# Designing a minibinder for a GCN5 family acetyltransferase

The target is a GCN5 family acetyltransferase from Gammaproteobacteria.

Target sequence: MDVRHANESDFSEITEILNHYIVNTDARYFESEPISLESRKIWLAKFGQQTPHQMFVAVENNELLGFCCSQPYRPESAYDKTIEVSVYISPKSTSSGVGSLLYKHLFESLDAFDLHRAIAGIALPNDVSVSFHKKFNFKQVGIFDEYGLKNDKFISAIWLQKKL

Starting binder sequence: YRMTLQEFLDVLDRFARAVPEEISKIDDPAERIKALVRMFYSGGEYELDRDLVRAAARARGVDAAAQDELIDEVAAAQ

Modelled complex:
Amino acid sequence: MDVRHANESDFSEITEILNHYIVNTDARYFESEPISLESRKIWLAKFGQQTPHQMFVAVENNELLGFCCSQPYRPESAYDKTIEVSVYISPKSTSSGVGSLLYKHLFESLDAFDLHRAIAGIALPNDVSVSFHKKFNFKQVGIFDEYGLKNDKFISAIWLQKKL
Amino acid sequence: YRMTLQEFLDVLDRFARAVPEEISKIDDPAERIKALVRMFYSGGEYELDRDLVRAAARARGVDAAAQDELIDEVAAAQ
Repeated sequence: MDVRHANESDFSEITEILNHYIVNTDARYFESEPISLESRKIWLAKFGQQTPHQMFVAVENNELLGFCCSQPYRPESAYDKTIEVSVYISPKSTSSGVGSLLYKHLFESLDAFDLHRAIAGIALPNDVSVSFHKKFNFKQVGIFDEYGLKNDKFISAIWLQKKL
Repeated sequence: YRMTLQEFLDVLDRFARAVPEEISKIDDPAERIKALVRMFYSGGEYELDRDLVRAAARARGVDAAAQDELIDEVAAAQ
């Protein structure tokens, strides 16, 4: 299993993984419909190597096992030292430790930048993701109870913060 | 987040490679960079940096009047 920065050849598989979670789960509750590759490319092209806003992929035997990213929390300059992180595992992956290897590479790369905090929001229930983030030194900030709405179902999310 | 000029130019170059259908139709350098800049700011992840946009447009050979028009149009779309 190899972890590297995402590139344009990964965008189709990344889009497919995201659309899986959009359609079949609550994990990406802020998007209600699958998004075309053409539209998704606009977002994907913003990640780079010389910016705190990065995307890594995990690959094995020419299969994309998952990806993670850091992105701006909000556009206002007050949040310039804060990033929001997320990780998605391919539904086809049978490998263990993919998320851990992804976050290890992401946070090691982020050491080069003047960042202060990382945050992550996790749709509930998801004990696996919550435990995983806590192992990476995230601490719970709080729970937004039923604050999202997707497919006529209210979605709760736990928010966690890591000191960088 | 405040990008350096080189970071921003790198992002715009990645856009041109990632979405070539929309960009390949545009021959005019001023219209091309306008489209790329609009796409960059369309997601709302970044606050408009007028000085950065002007510098990037200048680096691609866009004259001062076209730079002003670009900035005004991007600002109006916010």

All structures and binding effects described here are computed, not measured.

## 1. Y1F, A18M, G44A

Binder loop residue Y1 rests against target P52 and H53, and its backbone hydrogen-bonds to target D80. In helix 1, the A18 backbone bonds to target K41, while loop residue G44 grazes target P75. What happens when Y1 loses its hydroxyl and the other two residues grow?

Prediction: The variant is computed to be strongly unfavorable relative to the start. F1 keeps only target P52, M18 reaches target E8, F11 and A45, and A44 still grazes P75. The lost contacts may outweigh those gained.

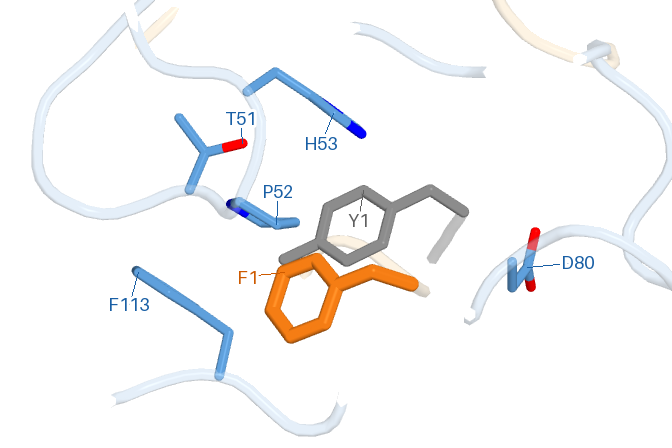
Y1F, with the old side chain in gray, the new one in orange, and target T51, P52, H53, D80 and F113 in blue. Here and below, any dashes link polar atoms that lie close in one sampled model; only those that persist from model to model count as bonds in the text.

## 2. Y1Q, V11F, F15T, E47D

In binder helix 1, F15 lies against target A45 and K46, which V11 only brushes. Loop residue E47 meets target P75. Does changing all three help, alongside glutamine at position 1?

Prediction: The combination is computed to be highly unfavorable. No reliable bound arrangement emerges, possibly because the aromatic rings at binder positions 1 and 15 disappear together.

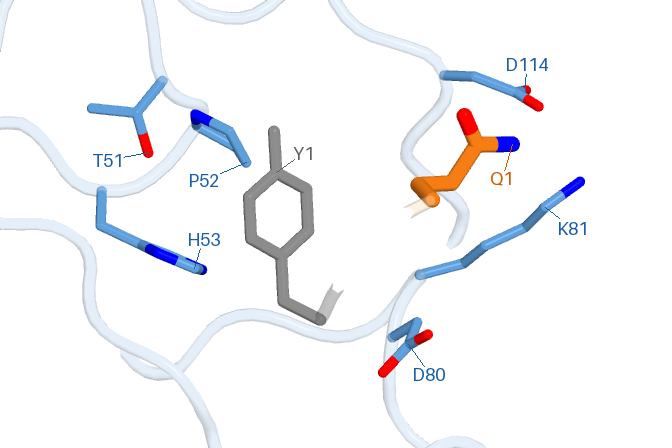
Y1Q, overlaid on the earlier design's pose, with target T51, P52, H53, D80, K81 and D114.

## 3. A18V, R60K

Binder A18 engages target K41 through its backbone, and R60 in helix 4 has no lasting target contact. What do a branched valine and a lysine bring?

Prediction: This pair is computed to be favorable, and it carries forward as the best design so far. V18 packs against target E8, while K60 stays out of the interface. Valine's extra nonpolar surface is the likelier cause, though it is not tested alone.

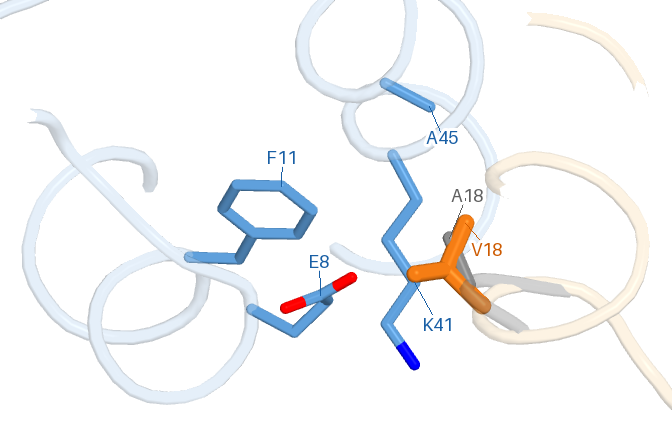
A18V with target E8, F11, K41 and A45.

## 4. Y1L, G43D, G44R

Binder Y1 still contacts target P52, H53 and D80, and the loop glycines G43 and G44 skim target K46 and P75, respectively. How do a leucine and two charged side chains fare?

Prediction: Against the best design so far, they are computed to be strongly unfavorable. The binder cannot be placed with confidence. Glycine permits backbone angles that other residues resist, so loop strain may compound the loss of the tyrosine.

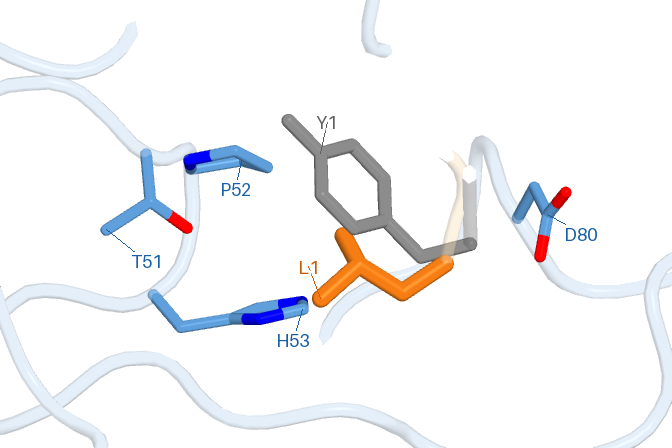
Y1L with target T51, P52, H53 and D80.

## 5. Y1R, V18A, R50K

Binder Y1 lies on target P52 and H53, V18 touches target E8, and R50 in helix 4 has no stable target partner. What follows from replacing all three?

Prediction: The effect is computed to be very unfavorable, and the binding position becomes uncertain. The starting design docks with alanine at position 18, so suspicion falls mainly on Y1R.

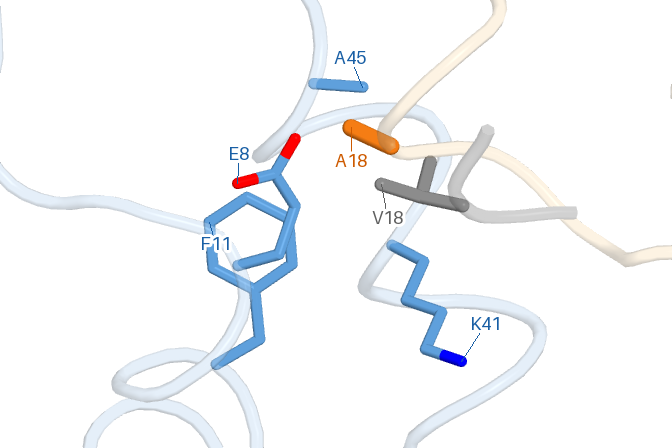
V18A with target E8, F11, K41 and A45.

## 6. F15A, V18A, M39L, E45D

Binder F15 covers target A45 and K46, V18 meets target E8, and M39 in helix 3 meets target I42. Loop residue E45 forms a salt bridge with target K46. What if all four side chains are shortened?

Prediction: The shortening is computed to be unfavorable. A15 only brushes target I42 and A45, and A18 contacts target F11 and K41. L39 and D45 keep their partners, salt bridge included. Binder E7, V11 and P20 gain contacts with target T51, K46 and E38, respectively, but these may not offset the reduced bulk on helix 1.

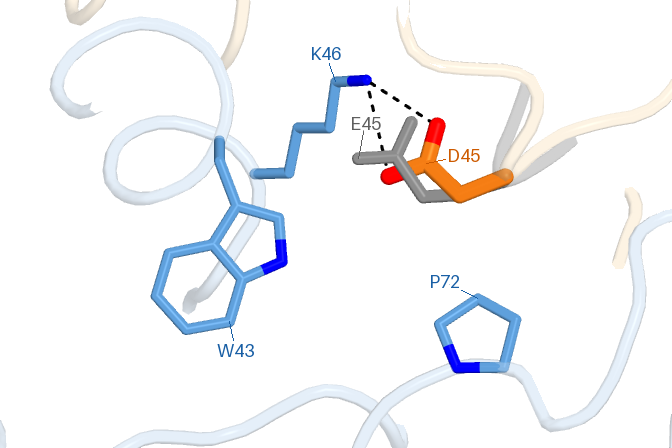
E45D with target W43, K46 and P72.

## 7. V19A, F40Y

Binder loop residue V19 lightly touches target E38. F40 in helix 3 holds target K46 through packing and a backbone hydrogen bond. Does it matter if one shrinks and the other gains a hydroxyl?

Prediction: These modest substitutions are computed to be strongly unfavorable, leaving no dependable pose. The hydroxyl might fit poorly, or alanine might leave a gap, but there are no contacts to settle this.

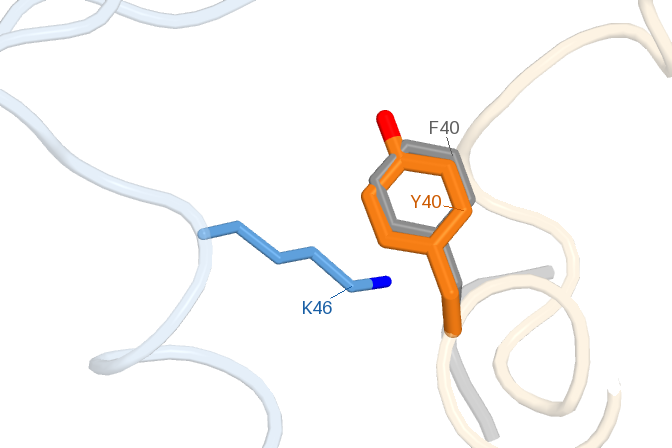
F40Y with target K46.

## 8. V19L, P20S, D68T

Binder V19 just reaches target E38, while P20 in helix 2 and D68 in helix 5 make no persistent target contact. How does a larger residue at position 19 fare with these two other substitutions?

Prediction: The set is computed to be favorable and joins the best design so far. L19 rests on target K41, Y1 adds target T51, and S20 and T68 remain unengaged. Leucine plausibly suits the hydrocarbon stem of lysine, although the other substitutions may contribute.

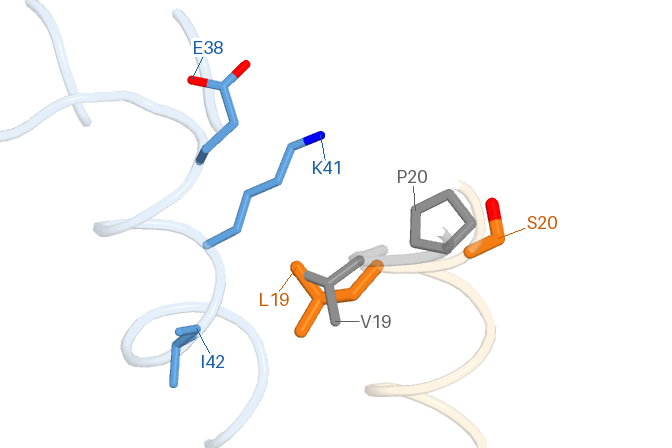
V19L and P20S with target E38, K41 and I42.

## 9. Y1H, R17S, L19M, E47L

Binder Y1 now contacts target T51, P52, H53 and D80. R17 in helix 1 forms a salt bridge with target E8, and L19 meets target K41. E47 touches target P75 and hydrogen-bonds to the target S77 backbone. What does exchanging all four do?

Prediction: The exchange is computed to be highly unfavorable. H1 merely grazes target D80, S17 grazes target E8, and binder E7 loses its contact with target T51. M19 spreads across target K41, I42 and A45, and L47 keeps target P75, but this packing apparently cannot replace the lost interactions.

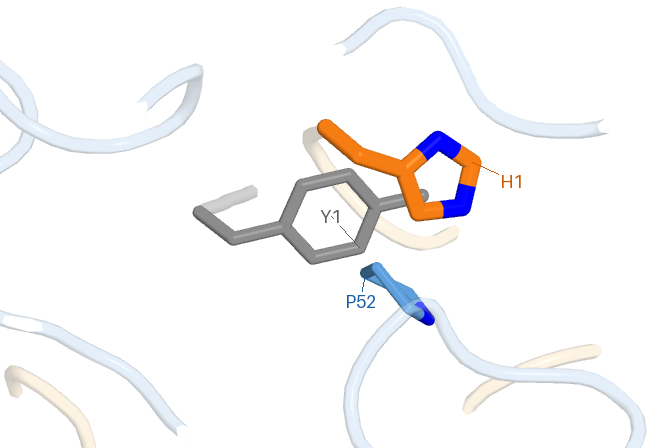
Y1H, with the old binder overlaid on the new pose, beside target P52.

## 10. E21D, S24D

Neither E21 nor S24, both in binder helix 2, contacts the target consistently. Does aspartate at both positions make a difference?

Prediction: The pair is computed to be unfavorable. Neither aspartate engages the target, yet binder E7 loses target T51. The local contacts do not explain this, though aspartate's low helix propensity may play a part.

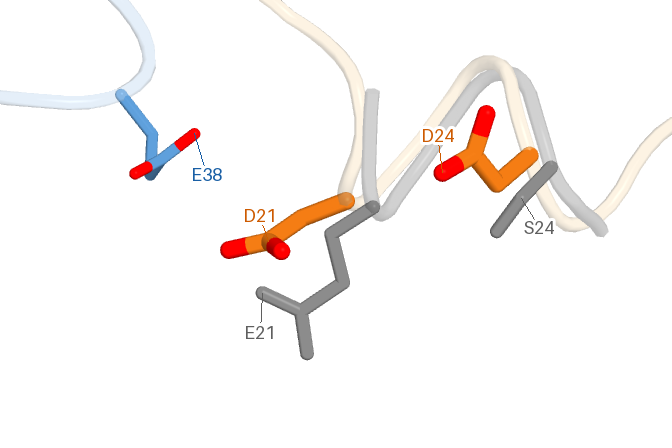
E21D and S24D with target E38.

## 11. Y1D, S42M, E47D

Binder Y1 spans target T51 to H53, S42 in helix 3 skims target I42, and E47 reaches target P75 and S77. How does the interface respond to two aspartates and a methionine?

Prediction: This variant is computed to be very unfavorable, with no trustworthy placement. A short, charged aspartate is probably a poor stand-in for tyrosine's broad ring, though the other substitutions could also hurt.

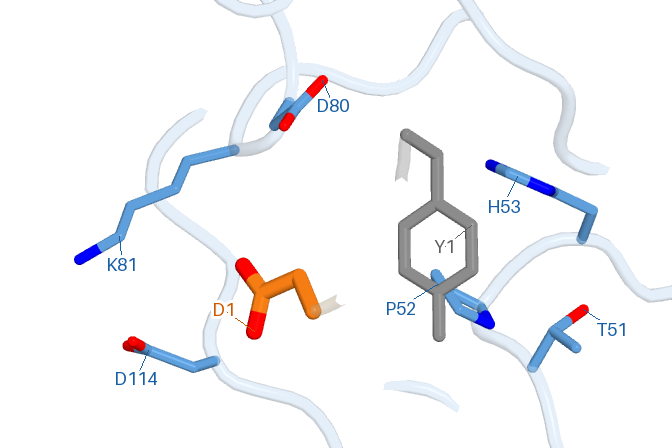
Y1D, overlaid on the earlier design's pose, with target T51, P52, H53, D80, K81 and D114.

## 12. V11F, F15I, M39Q, Y46Q

Binder V11 brushes target A45, F15 covers target I42, A45 and K46, and M39 also meets I42. Loop residue Y46 lies against target H53 and P72 and hydrogen-bonds to H53. What comes of reshaping this largely nonpolar face?

Prediction: The reshaping is computed to be strongly unfavorable, and the bound position is unresolved. The polar glutamines may remove useful packing, or F11 may crowd the interface.

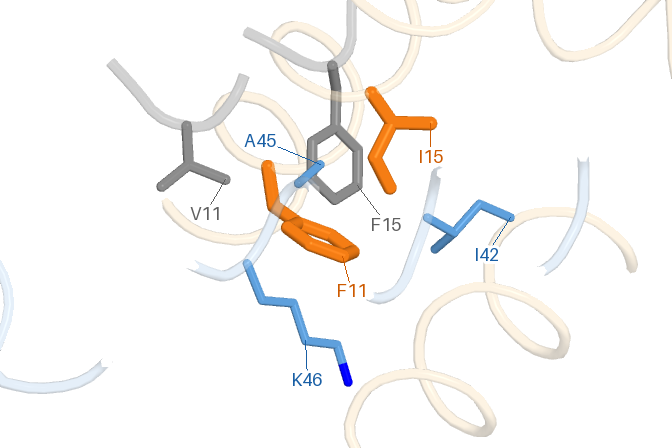
F15I and V11F with target I42, A45 and K46.

## 13. Y1R, E7D, F40M, G43D

Binder Y1 and helix 1 residue E7 both touch target T51, while F40 holds target K46 and G43 grazes it. What if both aromatic rings are replaced and two aspartates introduced?

Prediction: The result is computed to be highly unfavorable, without a convincing pose. Earlier variants altering Y1 or F40 fare similarly, which suggests that these residues matter, though neither is isolated.

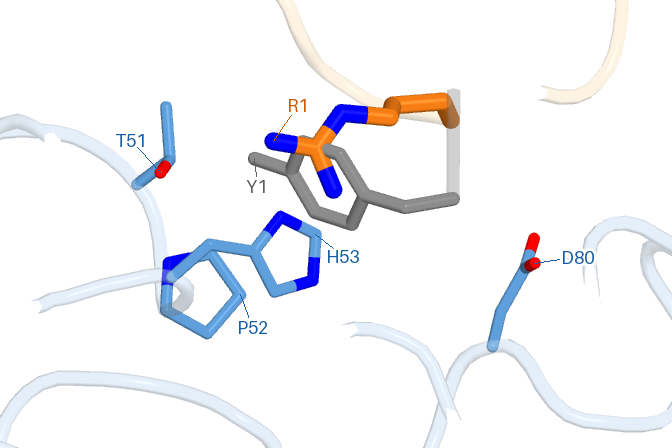
Y1R, overlaid on the earlier design's pose, with target T51, P52, H53 and D80.

## 14. R2Y, E47P

Binder loop residue R2 makes glancing contact with target D80, and E47 meets target P75 and the S77 backbone. How do tyrosine and proline suit these loops?

Prediction: Together they are computed to be strongly unfavorable, and no clear docking emerges. Proline restricts the backbone and cannot reproduce glutamate's hydrogen bond. Losing a positive charge near target D80 may also matter.

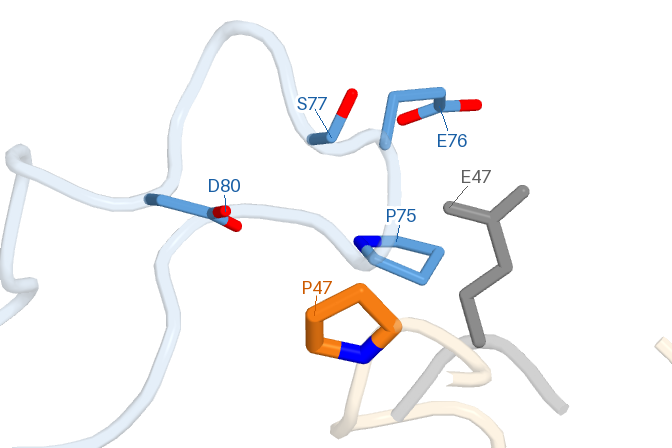
E47P with target P75, E76, S77 and D80.

## 15. F15I, E21D, D27T, A77S

Binder F15 sits against target I42, A45 and K46. E21 in helix 2, D27 in a loop and A77 in helix 5 lack regular target contacts. What does isoleucine at position 15 do in this company?

Prediction: The variant is computed to be favorable, and all four substitutions are kept. I15 only brushes target I42 and A45, but binder R14 gains packing with target E8, and L19 with target E38 and I42. The smaller side chain may let its neighbors settle closer. F15I and E21D each also occur in an unfavorable variant, so the credit belongs to the combination.

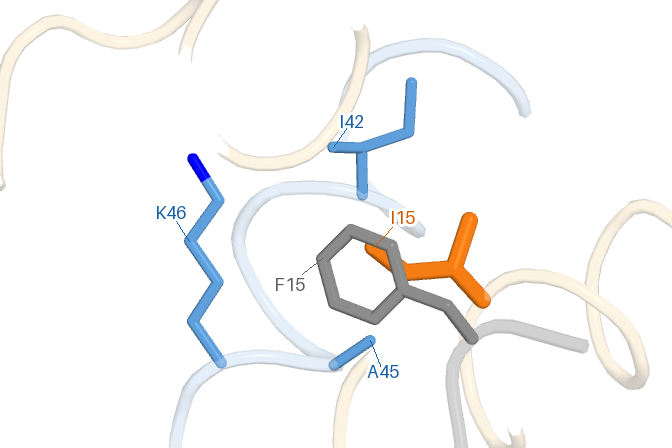
F15I with target I42, A45 and K46.

## What the target wants from a binder

Variant 15 is the overall best and is computed to be far more favorable than the start. It carries F15I, A18V, V19L, P20S, E21D, D27T, R60K, D68T and A77S, and its interface is predicted with confidence.

Final binder sequence: YRMTLQEFLDVLDRIARVLSDEISKITDPAERIKALVRMFYSGGEYELDRDLVRAAARAKGVDAAAQTELIDEVAASQ

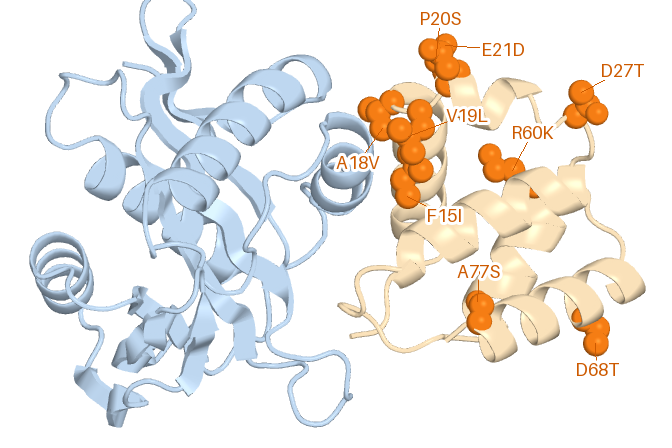
The final complex, with the target in pale blue, the binder in pale orange, and side chains that differ from the start as orange spheres.

The predictions favor keeping the binder's aromatic anchors: Y1 on target P52 and H53, F40 on target K46, and Y46 on target H53 and P72. Every variant replacing Y1 is strongly unfavorable, although each includes other substitutions.

They also favor medium-sized nonpolar side chains along the target helix bearing K41 and I42. Binder V18 meets target E8, F11 and K41, L19 meets target E38, K41 and I42, and M39 meets I42. Position 15 need not be aromatic.

Around this packing, the favored design retains salt bridges from binder R17 to target E8 and from binder E45 to target K46. Binder R14 hydrogen-bonds to the target backbone at A45 and F47, E7 rests on target Q50 and T51, and E47 on target P75 and E76. Binder E22 lies near the like-charged target E38, a possible repulsion that remains untested.

On the evidence of combined substitutions, the predictions argue against replacing the aromatic anchors, the loop glycines G43 and G44, or E47, and against shrinking binder position 18 or 19 to alanine.